# Designing a nanobody against a bacterial acetyltransferase

The target is the bacterial [ribosomal protein bS18]-alanine N-acetyltransferase. The site is an aromatic patch on a helix and its neighbouring loops and strand, edged with charged residues.

Target sequence: MVDLGPDHLPRLMEIERRSFASPWREGDFLYWFGFTGALCLGWAEADGLVAYALGYRRDQSFHLTSLAVVPERRRQGVAWTLLQRVLRWAADQGATRCTLEVRATNGAALRLYARAGFRQMERRAGYYEDPPDDGVIMEIEIL

Starting nanobody (VHH): QVQLQESGGGLVQAGGSLRLSCAASGNISDFDGVGWYRQAPGKEREFVAAINEDGSAYYADSVKGRFTISRDNAKNTVYLQMNSLKPEDTAVYYCASGFWEYWGQGTQVTVSS

Predicted structure:
Amino acid sequence: MVDLGPDHLPRLMEIERRSFASPWREGDFLYWFGFTGALCLGWAEADGLVAYALGYRRDQSFHLTSLAVVPERRRQGVAWTLLQRVLRWAADQGATRCTLEVRATNGAALRLYARAGFRQMERRAGYYEDPPDDGVIMEIEIL
Amino acid sequence: QVQLQESGGGLVQAGGSLRLSCAASGNISDFDGVGWYRQAPGKEREFVAAINEDGSAYYADSVKGRFTISRDNAKNTVYLQMNSLKPEDTAVYYCASGFWEYWGQGTQVTVSS
């Protein structure tokens, strides 16, 4: 696991574009790097970065903003391992819960988060616009 | 909640300089990292520069070497020094904090050729 910085931008941008319909732009990652309380965690292998997670703590809650794995490494436990490390980091920062939003049609992510112990707290109609989709708000208690 | 107020915009000739300020008030514990964005008419808002609490700074390639972001934590204010201004720098400049939760109202910068 590696802490992400500006040197990772080319590979971050590649993963982001392959993972999301409305990907972050380079400047959005640079803005993120400006926050002391931001999580910028990557999984690097011999051929470079294959996954990353972004999030932040506010008050007693950690928000997982993004978790992405390159297509060729999916279903190999990478997302699970990265998620466990994220939850450990959040606990070490004093968070007592982790929250996230996920597309209602993203069955793989929903199963991953449910397996980790996340529970659905709310479904918001039309939360995502491109493409249109509902958002599922999920939460796990830490500790 | 943090309120952000930009100032320092105006009209300047190409090659000139301006200094923008982003002053924070309210619950300043959320005034951690600060980013400057800009938006020209008919274009998407774009990243310009960001600074964290310890003074580490990041810049868009289009402004590196010309713009400098800095902060004065005693005044809860972030500055954007803009040198060697070009007509393509013309935009409304916004500061943001709190992981894009808080935005200022914007200040117009116009660079004439």
């Amino acid at each position: 696991m590696v802490d992400l910085g500006p040197d990772h931008l080319p590979r971050l941008m590649e993963i982001e574009r392959r993972s999301f319909a409305s990907p972050w732009r380079e400047g959005d990652f640079l803005y993120w790097f400006g926050f002391t309380g931001a999580l910028c965690l990557g999984w690097a292998e011999a051929d470079g970065l294959v996954a990353y997670a972004l999030g932040y703590r506010r008050d007693q809650s950690f928000h997982l903003t993004s978790l992405a794995v390159v297509p060729e490494r999916r279903r190999q436990g990478v997302a699970w391992t990265l998620l466990q490390r994220v939850l450990r980091w959040a606990a070490d920062q004093g968070a007592t819960r982790c929250t996230l939003e996920v597309r209602a049609t993203n069955g793989a992510a929903l199963r991953l988060y449910a397996r980790a112990g996340f529970r659905q707290m709310e479904r918001r109609a039309g939360y995502y616009e491109d493409p249109p989709d509902d958002g599922v708000i999920m939460e796990i208690e830490i500790l | 909640q943090v309120q952000l107020q930009e100032s320092g915009g105006g009209l300047v000739q190409a090659g000139g300089s301006l200094r923008l300020s982003c002053a924070a008030s309210g619950n300043i514990s959320d005034f951690d990292g600060v980013g400057w964005y800009r938006q020209a008419p008919g274009k998407e808002r774009e990243f310009v520069a960001a600074i964290n609490e310890d003074g580490s700074a990041y810049y868009a390639d289009s402004v590196k070497g010309r713009f400098t972001i800095s902060r004065d934590n005693a005044k809860n204010t972030v500055y954007l020094q803009m040198n060697s201004l070009k007509p393509e720098d013309t935009a409304v400049y916004y500061c943001a904090s709190g992981f894009w939760e808080y935005w200022g109202q914007g200040t117009q910068v116009t660079v004439s050729s």

Nothing here is measured: all structures and effects on binding are a model's predictions. Numbering is sequential along each chain, not by an antibody scheme.

Initially, the binder's CDR3 meets target Tyr31, Trp32 and Arg58, its CDR2 lies against target Gly34, and its framework reaches target Arg25 and Asp28. Below, changed residues are always the binder's, and the residues they touch are the target's.

## Round 1: Y58N/G98Y

In CDR2, Tyr58 rests against Pro6, Leu30, Phe33 and Gly34. In CDR3, Gly98's backbone hydrogen-bonds to Arg58. Does Y58N/G98Y improve or worsen predicted binding?

Result: It worsens it, so the start remains the working design. Asn58 only grazes the hydrophobic patch, and Tyr98 loses the backbone bond. Either loss could be responsible.

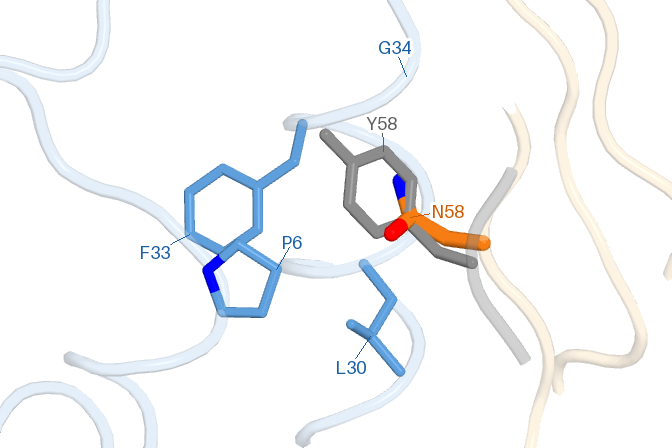
Y58N beside target Pro6, Leu30, Phe33 and Gly34, with the old side chain gray, the new one orange and target residues blue. Dashes in these pictures mark polar contacts in a single prediction; the text goes by what most predictions agree on, which may be fewer bonds.

## Round 2: V34N/G98M

Val34 in CDR1 brushes Tyr31, while Gly98 bonds to Arg58. What would you expect V34N/G98M to do to binding strength?

Result: Probably weaken it, the model says. Met98 leans on Arg58 without the backbone bond, and Asn34 adds no contact. New bonds form elsewhere, so the cost may lie partly in making a usually buried position polar.

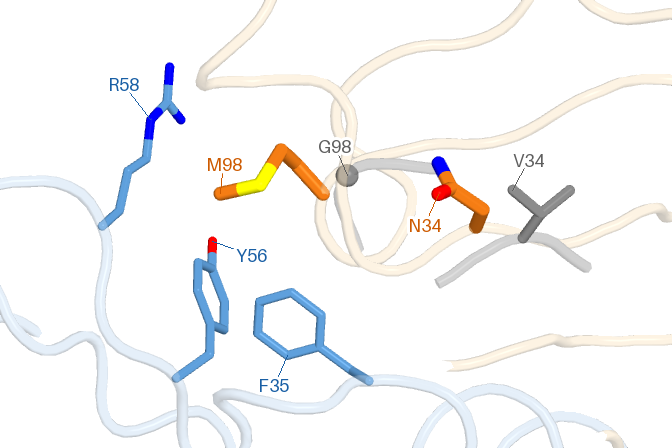
G98M and V34N with target Phe35, Tyr56 and Arg58.

## Round 3: E53L/S56T

In CDR2, Glu53 skims Thr36 and Ser56 has no stable partner. Would you tag E53L/S56T better, worse or a tie?

Result: Better in prediction, and it becomes the working design. Neither new residue adds contact, but binder Asp32 now hydrogen-bonds to target Thr36, and binder Ser97 to target Tyr31. The benefit may be indirect.

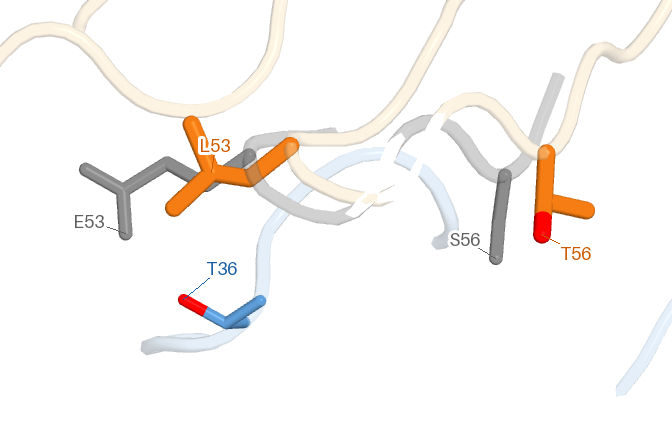
E53L and S56T with target Thr36.

## Round 4: F99Y/W100Y

In CDR3, Phe99 contacts Trp32, Phe35, Gly37, Ala38 and Tyr56, while Trp100 covers Trp24, Asp28, Tyr31 and Trp32. Does F99Y/W100Y help or hurt modelled binding?

Result: It hurts. Tyr99 keeps most contacts. Tyr100 loses both tryptophans and hydrogen-bonds to Asp28, while binder Tyr37 stops doing so. Reduced aromatic packing is a likely cost.

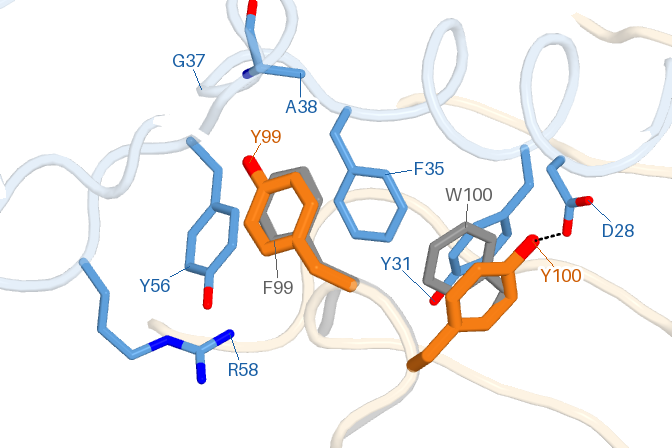
F99Y and W100Y with target Asp28, Tyr31, Phe35 and Tyr56.

## Round 5: G35V/L53M

Gly35 in CDR1 just reaches Tyr31, as Leu53 does Thr36. What, if anything, should G35V/L53M do to binding?

Result: It is predicted to weaken it greatly. Val35 presses on Tyr31, Met53 leaves Thr36, and binder Asp32 loses its bonds there. The valine may crowd target Tyr31, which separates from binder Tyr37.

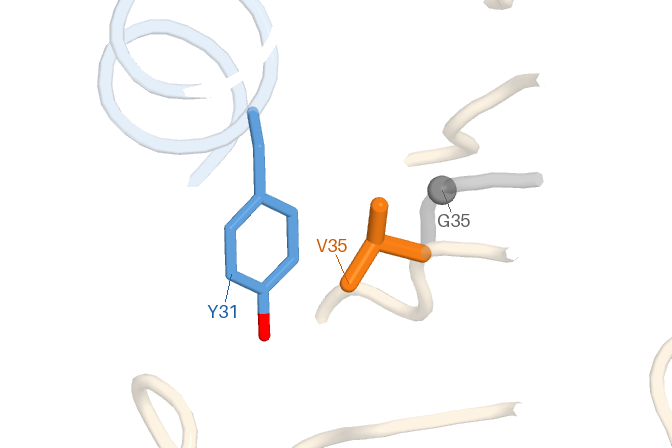
G35V beside target Tyr31.

## Round 6: A50S/F99R

Ala50 in CDR2 grazes Leu30 and Tyr31. Phe99 sits among aromatic rings, its backbone bonded to Tyr31. Is A50S/F99R better, worse or a tie?

Result: Far worse, as computed. Ser50 gains a hydrogen bond to Leu30's backbone, but Arg99 loses the Tyr31 bond and brings positive charge near Arg58. Repulsion plausibly outweighs the gain.

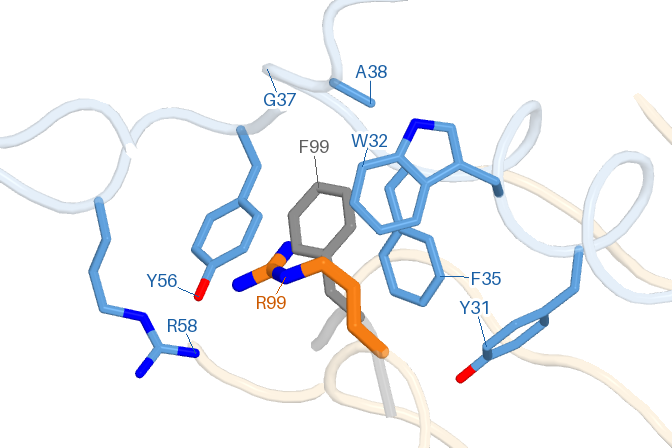
F99R with target Trp32, Phe35, Tyr56 and Arg58.

## Round 7: I51V/F99A

Ile51 in CDR2 lightly touches Gly34, while Phe99 reaches Trp32, Phe35, Gly37, Ala38 and Tyr56. Does I51V/F99A improve or worsen predicted binding?

Result: It improves it, and both changes join the working design. Val51 remains marginal, and Ala99 still meets Trp32 and Tyr56. Binder Asp30 gains a salt bridge to target Arg58, and binder Gly33 a backbone bond to target Tyr31. Removing the ring may let CDR1 settle closer.

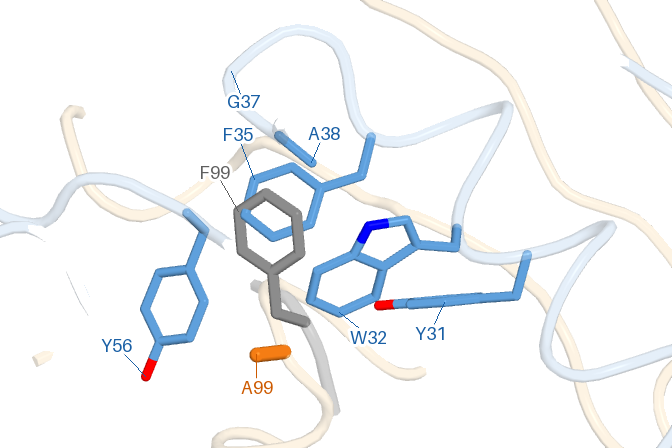
F99A with target Tyr31, Trp32, Phe35 and Tyr56.

## Round 8: G33Y/L53F

Gly33 bonds to Tyr31, and Leu53 now rests on Thr36 with a backbone hydrogen bond. What would you expect G33Y/L53F to do to binding?

Result: Probably weaken it severely, as the model finds no reliable placement for the binder. Two added rings might obstruct the fit, but there are no dependable contacts to confirm this.

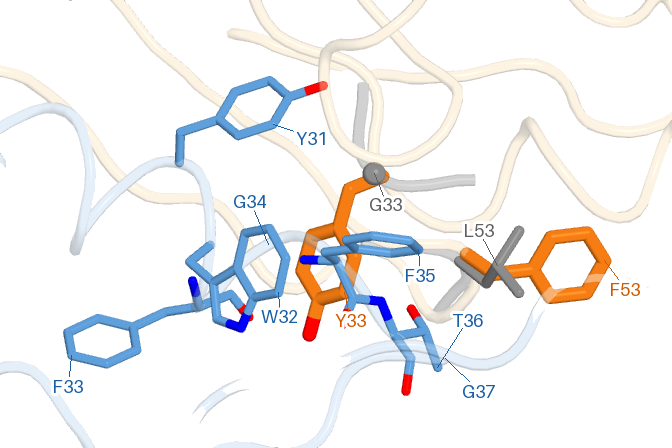
G33Y and L53F overlaid on the working design's pose, beside target Tyr31 through Gly37.

## Round 9: V51I/E101R

Val51 brushes Gly34. Glu101 in CDR3 hydrogen-bonds to Tyr56 and forms a salt bridge with Arg58. Which tag fits V51I/E101R: better, worse or tie?

Result: Far worse in prediction. Arg101 loses both interactions and lies against the like-charged Arg58. Ile51 still only brushes Gly34, so charge reversal is the likelier cause.

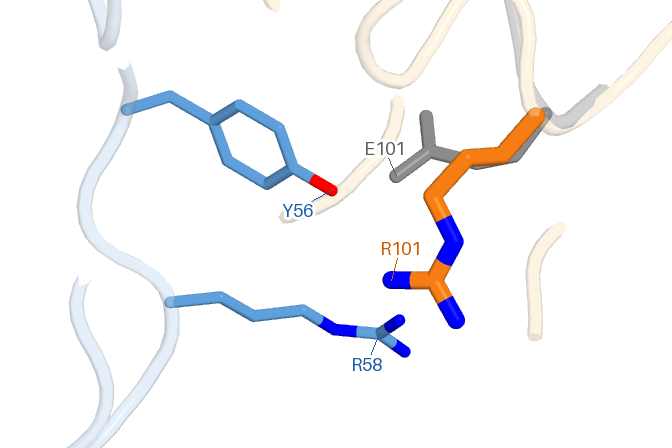
E101R beside target Tyr56 and Arg58.

## Round 10: N52L/Y102D

Asn52 in CDR2 lies against Gly34, bonded backbone to backbone. Tyr102 in CDR3 skims Arg58. Does N52L/Y102D improve or worsen modelled binding?

Result: It worsens it greatly, leaving no trustworthy model of the complex. Contacts therefore cannot show which change is responsible.

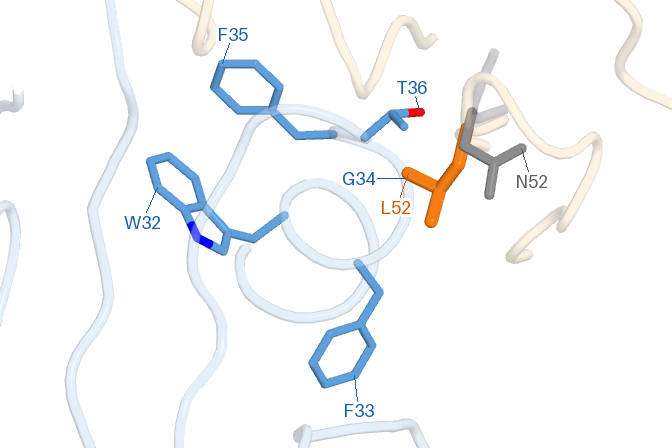
N52L overlaid on the working design's pose, beside target Trp32 through Thr36.

## Round 11: L53F/Y58K

Leu53 holds Thr36, and Tyr58 covers Pro6, Leu30, Phe33 and Gly34. How should L53F/Y58K affect binding strength?

Result: A large drop is predicted. Both new residues make only glancing contact, and the backbone bond to Thr36 goes. A flexible, charged lysine probably covers the hydrophobic patch poorly.

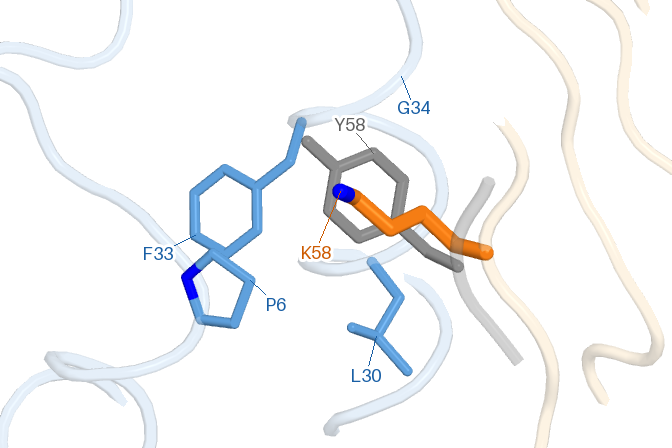
Y58K with target Pro6, Leu30, Phe33 and Gly34.

## Round 12: Y58W/A99V

Tyr58 covers that same patch, while Ala99 touches Trp32 and Tyr56. Is Y58W/A99V better, worse or a tie?

Result: Far worse, by the model's estimate. Trp58 loses Pro6, and Val99 adds no partners. Binder Gly33 and Leu53 lose their backbone bonds to the target, suggesting that extra bulk shifts the loops.

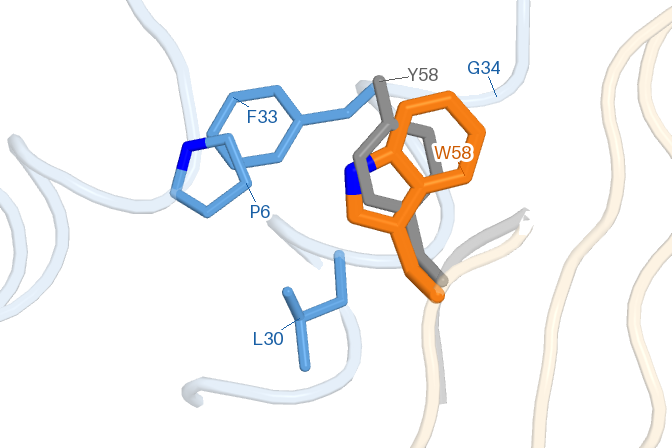
Y58W with target Pro6, Leu30, Phe33 and Gly34.

## Round 13: D30Y/G98F

Asp30 in CDR1 pairs with Arg58, and Gly98's backbone now bonds to Tyr31. Does D30Y/G98F help or hurt predicted binding?

Result: It helps, and both changes enter the working design. Tyr30 trades the salt bridge for hydrogen bonds to Arg58 and Asp59. Phe98 keeps the backbone bond and nestles against Phe35, Tyr56 and Arg58. The earlier large residues at binder position 98 had Phe99 beside them, so Ala99 may now leave room.

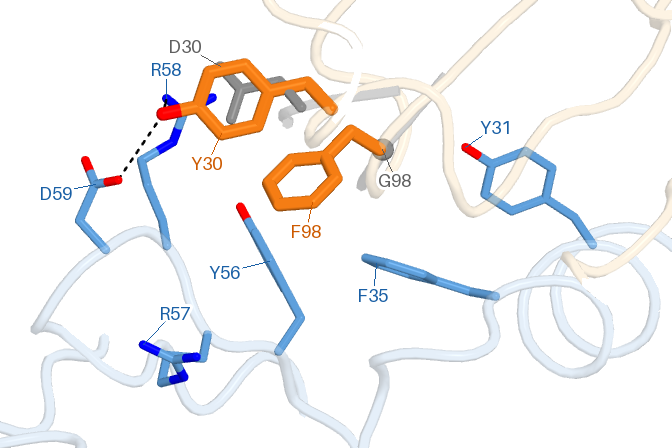
G98F and D30Y with target Phe35, Tyr56, Arg58 and Asp59.

## Round 14: Y30R/F98L

Tyr30 bonds to Arg58 and Asp59, while Phe98 meets Tyr31, Phe35, Tyr56 and Arg58. What would you expect Y30R/F98L to do to binding?

Result: Probably weaken it, according to the model. Arg30 forms a salt bridge with Asp59 but sits near positive Arg58. Leu98 keeps the packing partners but loses the Tyr31 bond. Both drawbacks may contribute.

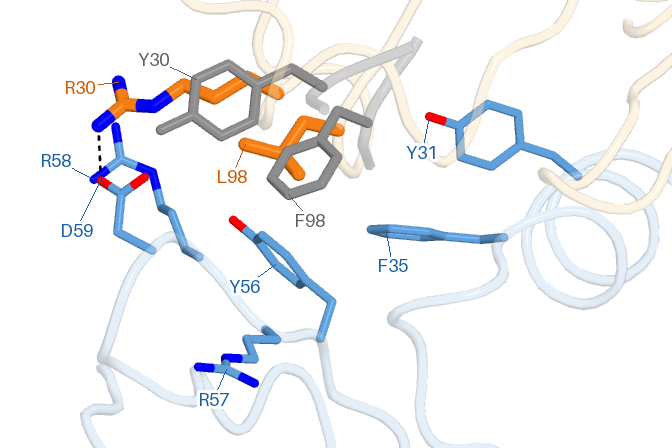
F98L and Y30R with target Tyr31, Phe35, Arg58 and Asp59.

## Round 15: N52S/Y59L

In CDR2, Asn52 rests on Gly34 and Tyr59 just reaches Leu30. Would you tag N52S/Y59L better, worse or a tie?

Result: About a tie in prediction, so the working design stays. Ser52 and Leu59 keep the same contacts, which may explain the similar outcome.

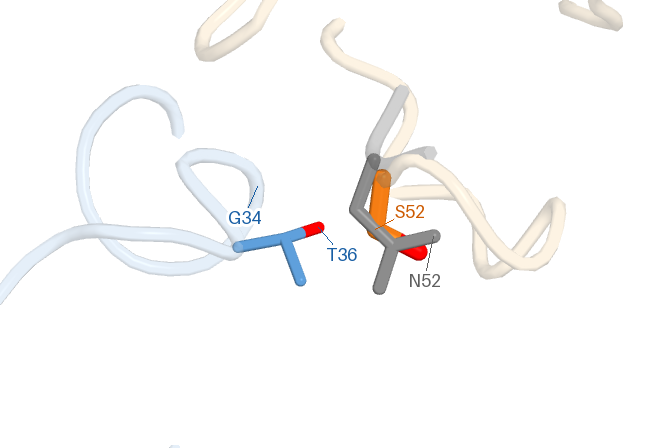
N52S beside target Gly34 and Thr36.

## Round 16: D32L/G33M

In CDR1, Asp32 touches Phe35 and hydrogen-bonds to the backbone of Thr36 and Gly37, while Gly33 bonds to Tyr31. Does D32L/G33M improve or worsen predicted binding?

Result: It worsens it greatly. Leu32 has no lasting contact. Met33 adds packing against Tyr31, Gly34 and Phe35, but binder Tyr37 and Phe47 lose target Tyr31. Lost polar anchoring and crowding are both plausible causes.

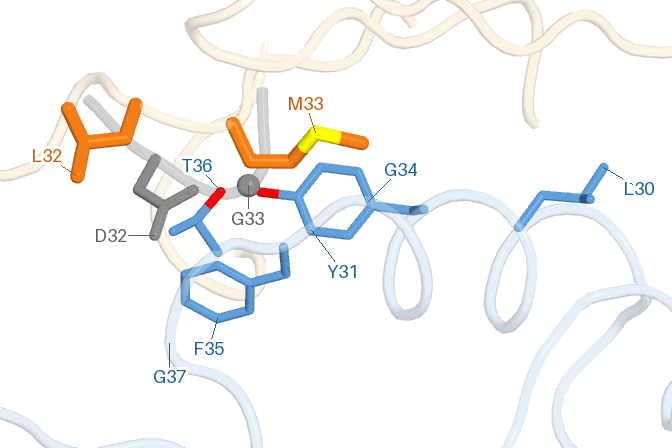
G33M and D32L with target Tyr31, Phe35, Thr36 and Gly37.

## The resulting design

The best design comes from round 13. It carries D30Y/I51V/E53L/S56T/G98F/F99A, has a confidently modelled interface and is predicted to bind far better than the start.

Final sequence: QVQLQESGGGLVQAGGSLRLSCAASGNISYFDGVGWYRQAPGKEREFVAAVNLDGTAYYADSVKGRFTISRDNAKNTVYLQMNSLKPEDTAVYYCASFAWEYWGQGTQVTVSS

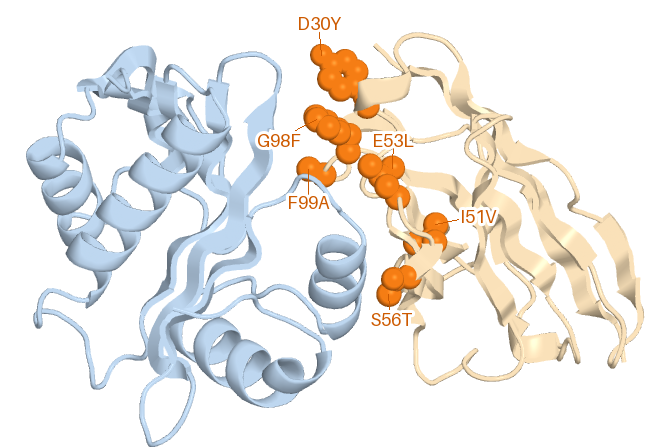
The whole final complex, with the target pale blue, the binder pale orange and side chains that differ from the start as orange spheres.

## What this target wants

The predictions favor aromatic cover: binder Tyr58 on target Pro6, Leu30 and Phe33, binder Trp100 on target Trp24, Tyr31 and Trp32, and binder Phe98, beside a small Ala99, on target Phe35 and Tyr56. The binder's framework residues Tyr37, Glu44, Arg45 and Phe47 also contact the site but are never varied.

At the rim, they favor polar partners: binder Glu101 and Tyr30 for target Arg58, and binder Asp32 for the target backbone at Thr36 and Gly37, with binder Leu53 alongside.

They disfavor positive charge near target Arg58, bulk in place of binder Gly33 or Gly35, and replacing binder Tyr58. Because every change is tested in a pair, each single-position preference remains an inference.